# Substitutions in a minibinder against a DUF4892 protein

Target, a DUF4892 domain-containing protein from Pseudomonadota: MRLIPIFALSSLAAAPLSGGAASASIPSCPAPFARLLGDEVFRDYAVRLTLNSFRVVQPDVSSGRARRYRTAIREGAAQGPNFADHYTIIRIGCGAATLCIAIADATTGHVYFPQALASAEALIVDTGRMEVDTLNFRRDSRLLIVVGSPNERTRRAGISTYIWRSGRLNLVRFTPAAELCGLQASTRF

Starting binder, 66 residues: MSRVERLAEALEAPIASAELVSMRLEERNGETRLRVRLRDPAGVERTLLVFNGEDVAERLARRRAR

This is the structural model for those sequences.
């Protein structure tokens, strides 16, 4: 017997807050991206670059999600490593106002789809004068900073900081979008 | 309501209550994003950014044309 509720009540939460939801989703001040995305943040998780010390292996796109997104993965990997020394973060459009990722290991050709960040839903942010991306990362750091809602979870709307290790993203900091203005006023993290 | 509709709706109130300085679609790192610059009644300028925002921009334009 099928007992799946037809009435997908997910829309219920949006209806009662038609006016309030619009107000709640708009930031009241610039987020402190100069601090949150500063060089020192990435440097705390620095890695040594292995320039010209390995042979680049093509990404394995033979099956599963890697096959589904094979064009994006091949094109992204062809640009070379951009994350944590020998990894390539590949941005994949996976729906309107949504970004997905794959992470390719240039030394093995293995392609990861981290469970901690299968997707990110767009977040309206006040950037001030900073240039800010959905995904913020460097080749010389294990740090990945995400502006959005990881896995499209409303409770995760904000800025999520991950460390990449052993094929996994581990969350080490989360600042909810609603708290960004309070962080701006603080002289210390 | 779709996420595109929610984001477009969320942008309507600030745009209606402020002077719209500019609204542009931009390309950066293979990602299209919507940049909205506003000046509020107090004269404070704000820059709102919506990542991967092409569909949001289109929906917002349709909503404002009604």
């Amino acid at each position: 017997m099928r007992l799946i509720p037809i009435f997908a009540l997910s829309s219920l939460a949006a209806a009662p807050l038609s006016g309030g939801a619009a107000s709640a989703s708009i930031p009241s001040c610039p987020a402190p991206f100069a601090r949150l995305l500063g060089d020192e943040v990435f440097r705390d998780y620095a890695v040594r670059l292995t320039l010209n010390s390995f042979r680049v292996v093509q990404p394995d796109v033979s099956s599963g999600r890697a096959r589904r997104y094979r064009t994006a993965i091949r094109e992204g990997a062809a640009q070379g490593p951009n994350f944590a020394d020998h990894y390539t973060i590949i941005r994949i459009g996976c729906g309107a106002a949504t970004l997905c990722i794959a992470i390719a290991d240039a030394t093995t050709g293995h392609v990861y789809f981290p469970q901690a960040l299968a997707s990110a839903e767009a977040l309206i942010v006040d950037t001030g004068r900073m240039e800010v991306d959905t995904l913020n990362f460097r080749r010389d750091s294990r740090l990945l900073i995400v502006v959005g809602s990881p896995n499209e979870r409303t409770r995760r709307a904000g800025i999520s900081t991950y460390i990449w290790r052993s094929g996994r993203l581990n969350l080490v900091r989360f600042t909810p979008a609603a708290e960004l203005c309070g962080l701006q006023a603080s002289t210390r993290f | 309501m779709s996420r595109v509709e929610r984001l477009a709706e969320a942008l309507e109130a600030p745009i209606a209550s402020a002077e719209l300085v500019s609204m542009r679609l931009e390309e950066r790192n293979g990602e299209t994003r919507l940049r909205v610059r506003l000046r509020d009644p107090a004269g404070v300028e704000r820059t709102l950014l919506v990542f991967n925002g092409e569909d949001v921009a289109e929906r917002l334009a349709r909503r404002r044309a009604r």

The site centers on a target strand carrying L123, I124 and V125, flanked by loops bearing A96, A97 and the acidic D126, E131 and D133. The binder's third strand pairs with this strand, its first helix covers I124, and several of its arginines meet target carboxylates.

All structures and binding effects here are computed predictions, not experimental findings. Each variant is built on and compared with the reference, the best design so far.

## R to K at position 3, N to D at position 52

We'd expect the K3/D52 variant to bind about as well as the reference. In the first helix, K3 keeps arginine's salt bridge to target E152 but loses its hydrogen bonds to A96 and T98. In the loop after the third strand, D52 still touches target A97 but drops the bond to T98. These bonds appear dispensable here.

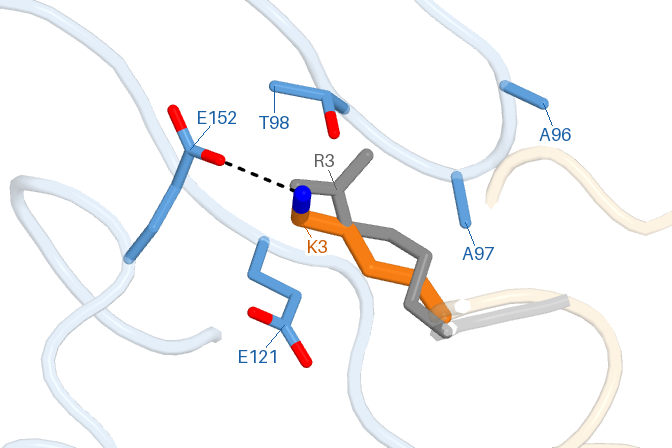
R to K at position 3 beside target A96, T98, E121 and E152, with the old side chain gray, the new orange and target residues blue. These views use one predicted model apiece and draw its polar contacts as dashes; only those that persist from model to model count as bonds in the text.

## E to N at position 9, R to H at position 46

The predicted interaction of the N9/H46 variant is essentially unaffected. Position 9 has no steady contact either way. On the third strand, H46 trades a salt bridge with target D126 for a hydrogen bond and packs against I26, which may compensate as the binder shifts. Neither substitution is kept.

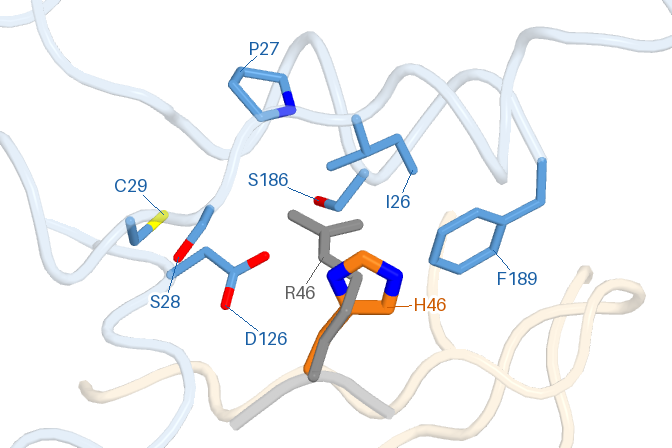
R to H at position 46, with target I26, P27 and D126.

## R to K at position 3, V to P at position 56

One would expect the K3/P56 variant to bind more weakly than the reference. K3 still reaches target E152 and T98, while position 56 loses only a marginal touch on A97. Since lysine was tolerated earlier, the likelier culprit is proline, which may distort the second helix; neighboring D55 also leaves target A96.

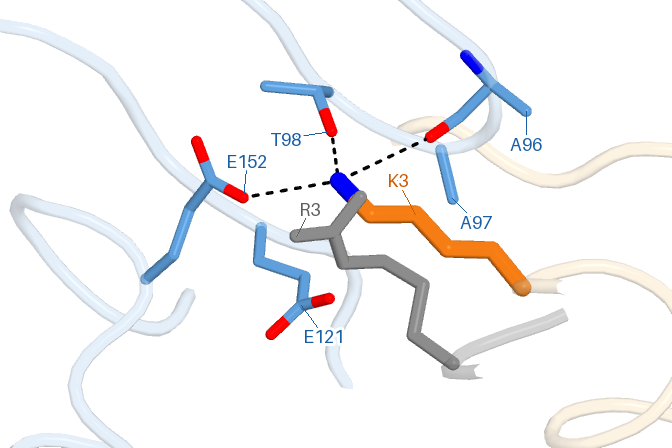
R to K at position 3 near target A96, T98 and E152, with the old binder overlaid on the new pose.

## V to E at position 44, F to L at position 51

For the E44/L51 variant, the predicted consequence is a gain in binding. Both positions lie on the third strand, but 44 makes no steady contact. F51 lay against target V125, V132, D133, T134 and V147. The smaller L51 keeps V147 and forms a backbone hydrogen bond with L123, while binder E31 gains contacts with D133 and T134. Leucine may let the strands sit closer, though its effect is not isolated. This variant becomes the reference.

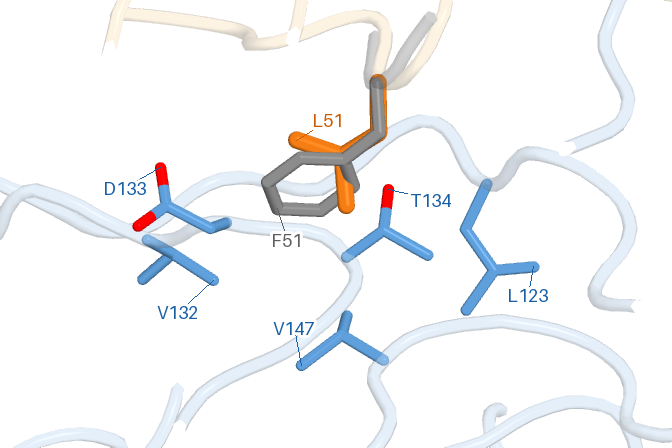
F to L at position 51 among target L123, V132 and V147, with the old binder overlaid on the new pose.

## E to I at position 9, E to T at position 31

We'd expect far weaker binding from the I9/T31 variant. Position 9 remains out of contact. E31, on the second strand, forms a salt bridge with target R91 and hydrogen bonds with T134 and the L135 backbone. Short, neutral threonine only grazes R91 and L99, so losing that network probably explains the drop.

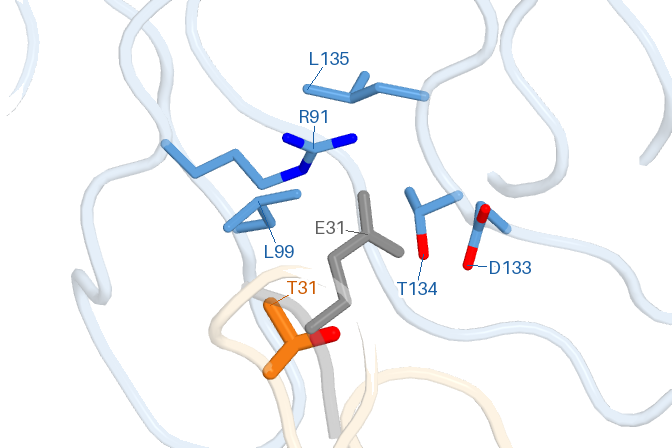
E to T at position 31, with target R91, L99, T134 and L135.

## R to L at position 28, N to D at position 52

The predicted interaction of the L28/D52 variant suffers greatly, and no reliable bound arrangement emerges. Leucine cannot replace the salt bridge from first-strand R28 to target D133. Aspartate was tolerated at 52 before, which points toward position 28, although the reference has since changed and N52 now bonds to target T134.

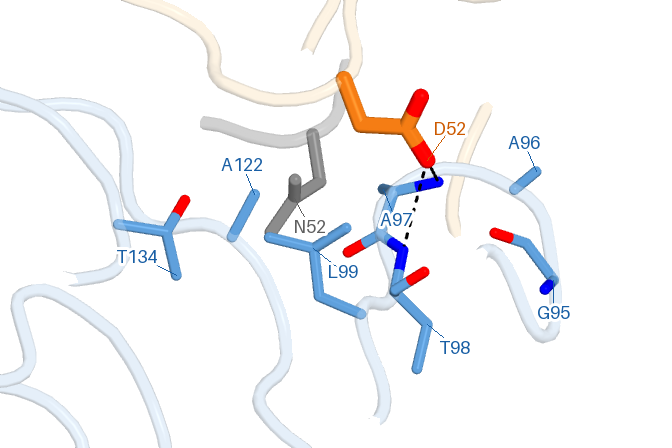
N to D at position 52, with target A97, T98 and T134.

## R to L at position 3, L to F at position 49

One would expect the L3/F49 variant to bind much more weakly, and its placement is uncertain. Leucine cannot make R3's salt bridges to target E121 and E152. L49 pairs its backbone with target V125, where a bulky ring might interfere. Either change could be responsible.

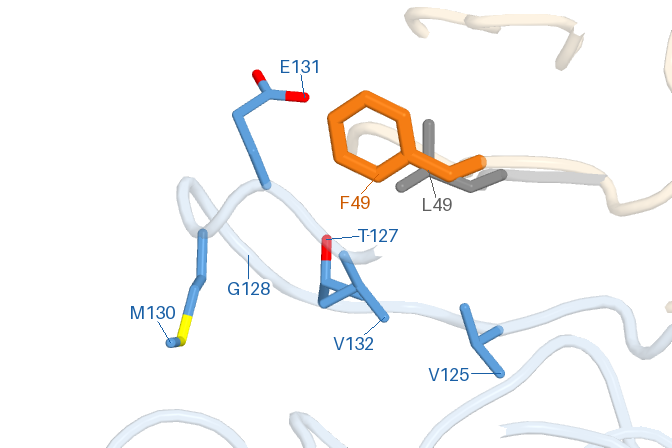
L to F at position 49 near target V125, T127 and V132, with the variant overlaid on the reference pose.

## R to L at position 3, A to G at position 13

The L3/G13 variant brings a large predicted loss in binding. L3 rests on target A97, A122 and I124 without arginine's polar bonds. The binder shifts, pulling V4 off target A96 and L11 off I124. Losing the charge may unseat the first helix, though glycine, replacing an alanine that hardly meets the target, could also loosen it.

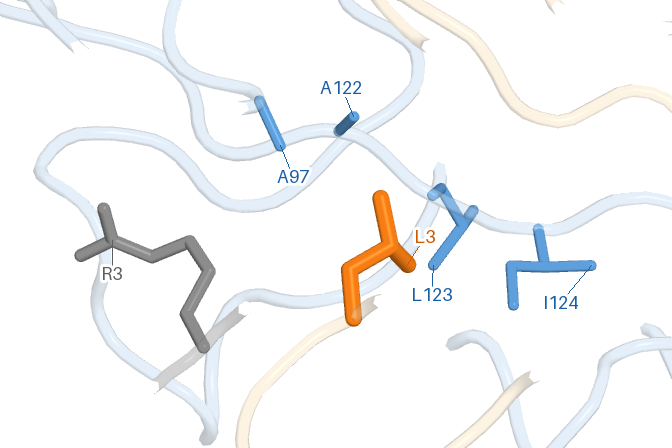
R to L at position 3 near target A97, A122 and I124, with the old binder overlaid on the new pose.

## V to M at position 4, E to Q at position 31

For the M4/Q31 variant, we'd expect binding far below the reference's. M4 keeps valine's contact with target A96 and adds A97. Q31 retains only packing against target L99. Glutamine has glutamate's reach without its charge, suggesting that length alone is insufficient.

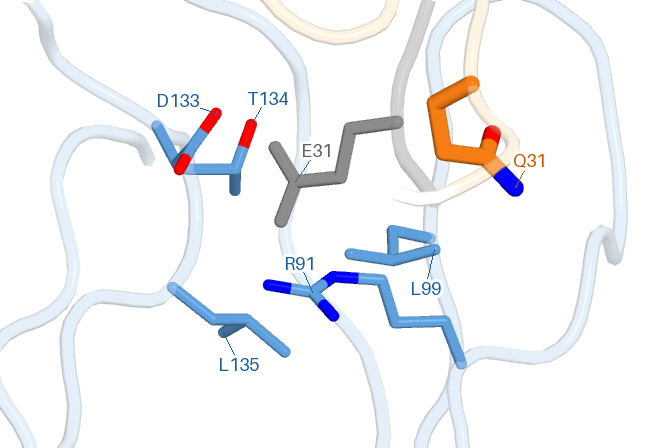
E to Q at position 31, with target R91, L99 and T134.

## T to S at position 47, L to Y at position 51

The modelled interaction of the S47/Y51 variant suffers badly. S47 adds a backbone bond to target T127, which threonine only brushed. Y51, however, lies against target T134, giving up V147 and the L123 backbone bond as the binder moves. As with phenylalanine, a ring seems to hinder this strand pairing.

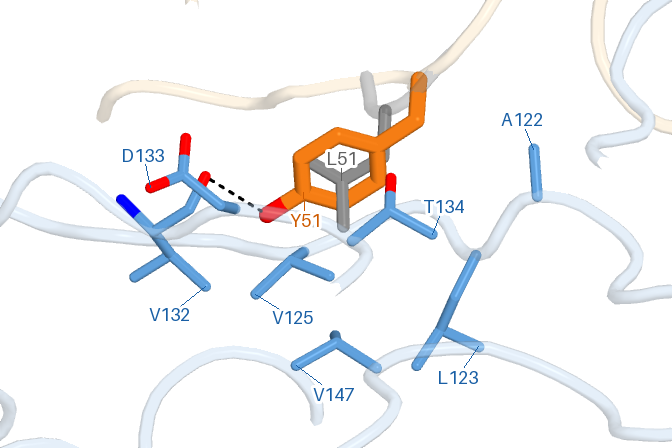
L to Y at position 51, with target L123, T134 and V147.

## L to V at position 11, E to Q at position 31

One would expect the V11/Q31 variant to hold the target far less tightly. V11 preserves the first helix's contact with target I124. Q31 bonds to T134 this time, but lacks the R91 salt bridge. That loss is common to every replacement of E31, implicating the charge.

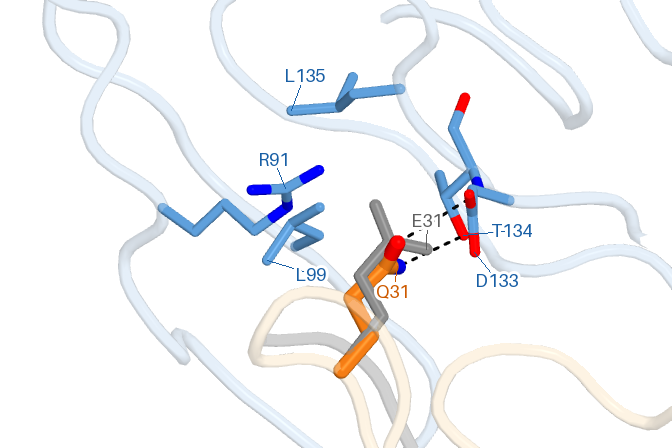
E to Q at position 31, with target R91, D133, T134 and L135.

## P to A at position 14, N to I at position 52

The A14/I52 variant yields a predicted gain in binding. Neither residue at 14 makes steady contact in these complexes. N52 touched target A97 and hydrogen-bonded to T134; I52 instead nestles among A97, T98, L99, A122 and T134. Filling this fairly nonpolar hollow plausibly outweighs the lost bond, though alanine may also help the first helix. This variant becomes the reference.

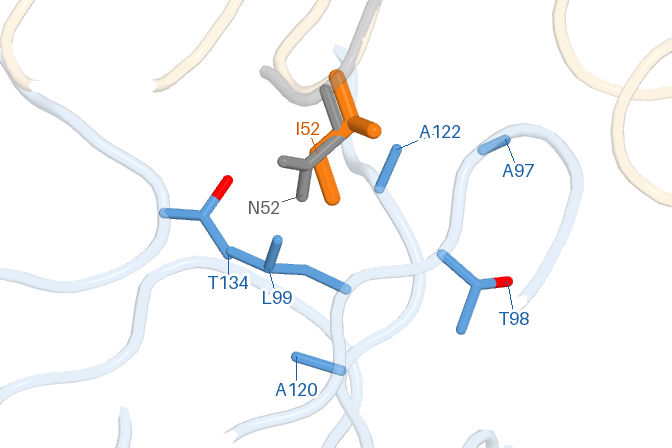
N to I at position 52, with target A97, T98, L99, A122 and T134.

## R to L at position 35, L to F at position 49

We'd expect the L35/F49 variant to bind far more weakly, with no dependable docking position. Leucine removes the second-strand salt bridge from R35 to target E131. F49 again appears in a large loss, but never alone, so the blame cannot be divided.

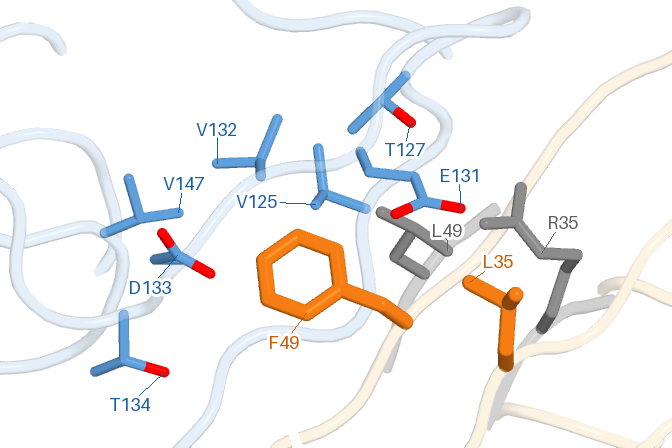
L to F at position 49 and R to L at position 35, with target V125, E131 and V132.

## L to Q at position 51, I to L at position 52

The predicted interaction of the Q51/L52 variant deteriorates sharply, leaving its pose unresolved. Glutamine would put a polar amide against target V125 and V147, where L51 sits. Leucine branches differently from isoleucine and might fit less well beside target L99 and A122.

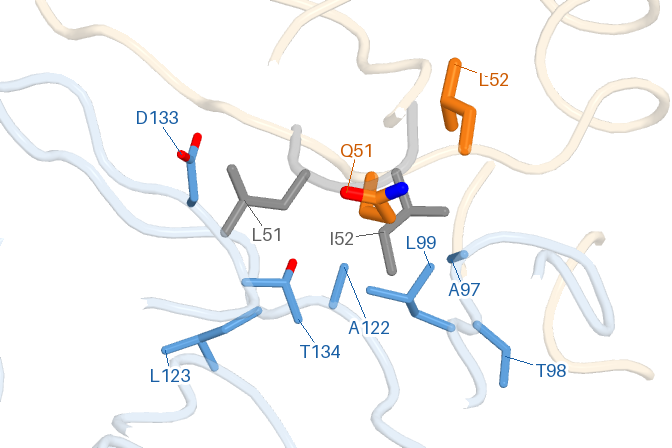
L to Q at position 51 and I to L at position 52, with target A97, L99, A122 and L123.

## L to R at position 7, R to L at position 33

One would expect much weaker binding from the R7/L33 variant, which finds no convincing pose. First-helix L7 covers target I124 and F189, an unfavorable place for a charge. Leucine at 33 gives up arginine's salt bridge to target E131 and its bond to the V132 backbone. Both changes plausibly hurt.

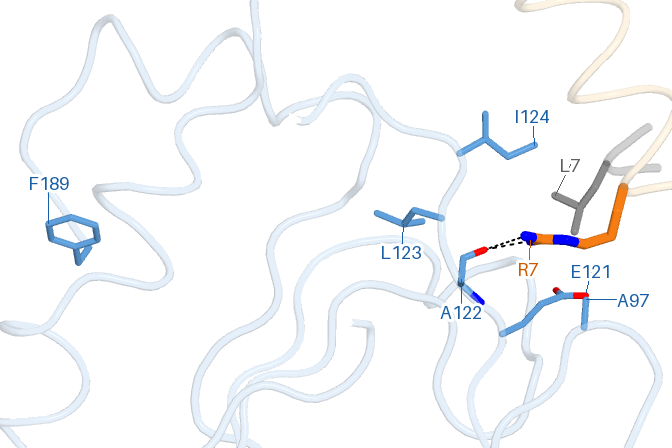
L to R at position 7, with target A122, I124 and F189.

## The final design and what the target favors

The best design carries P to A at position 14, V to E at position 44, F to L at position 51 and N to I at position 52. Its interface is confidently modelled, and it is predicted to bind far better than the start.

Final binder: MSRVERLAEALEAAIASAELVSMRLEERNGETRLRVRLRDPAGEERTLLVLIGEDVAERLARRRAR

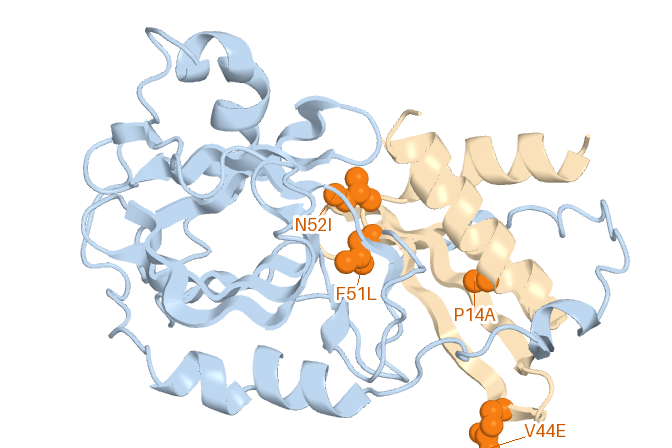
The final complex, with the target pale blue, the binder pale orange and the substituted side chains as orange spheres.

The predictions favor a nonpolar center built on strand pairing: binder L49 and L51 bond to the backbones of target V125 and L123, I52 fills the hollow beside L99 and A122, and L7 covers I124. Around it they favor complementary charges: glutamate at binder position 31 for target R91, a positive residue at 3 for E121 and E152, and arginines at 28, 33 and 35 for D133 and E131. Position 46 appears more forgiving.

They disfavor neutralizing those charges, rings at 49 or 51, polar side chains at 7 or 51, and proline at 56. Because substitutions always came in pairs, each preference is an inference, with the most repeated support for glutamate at 31.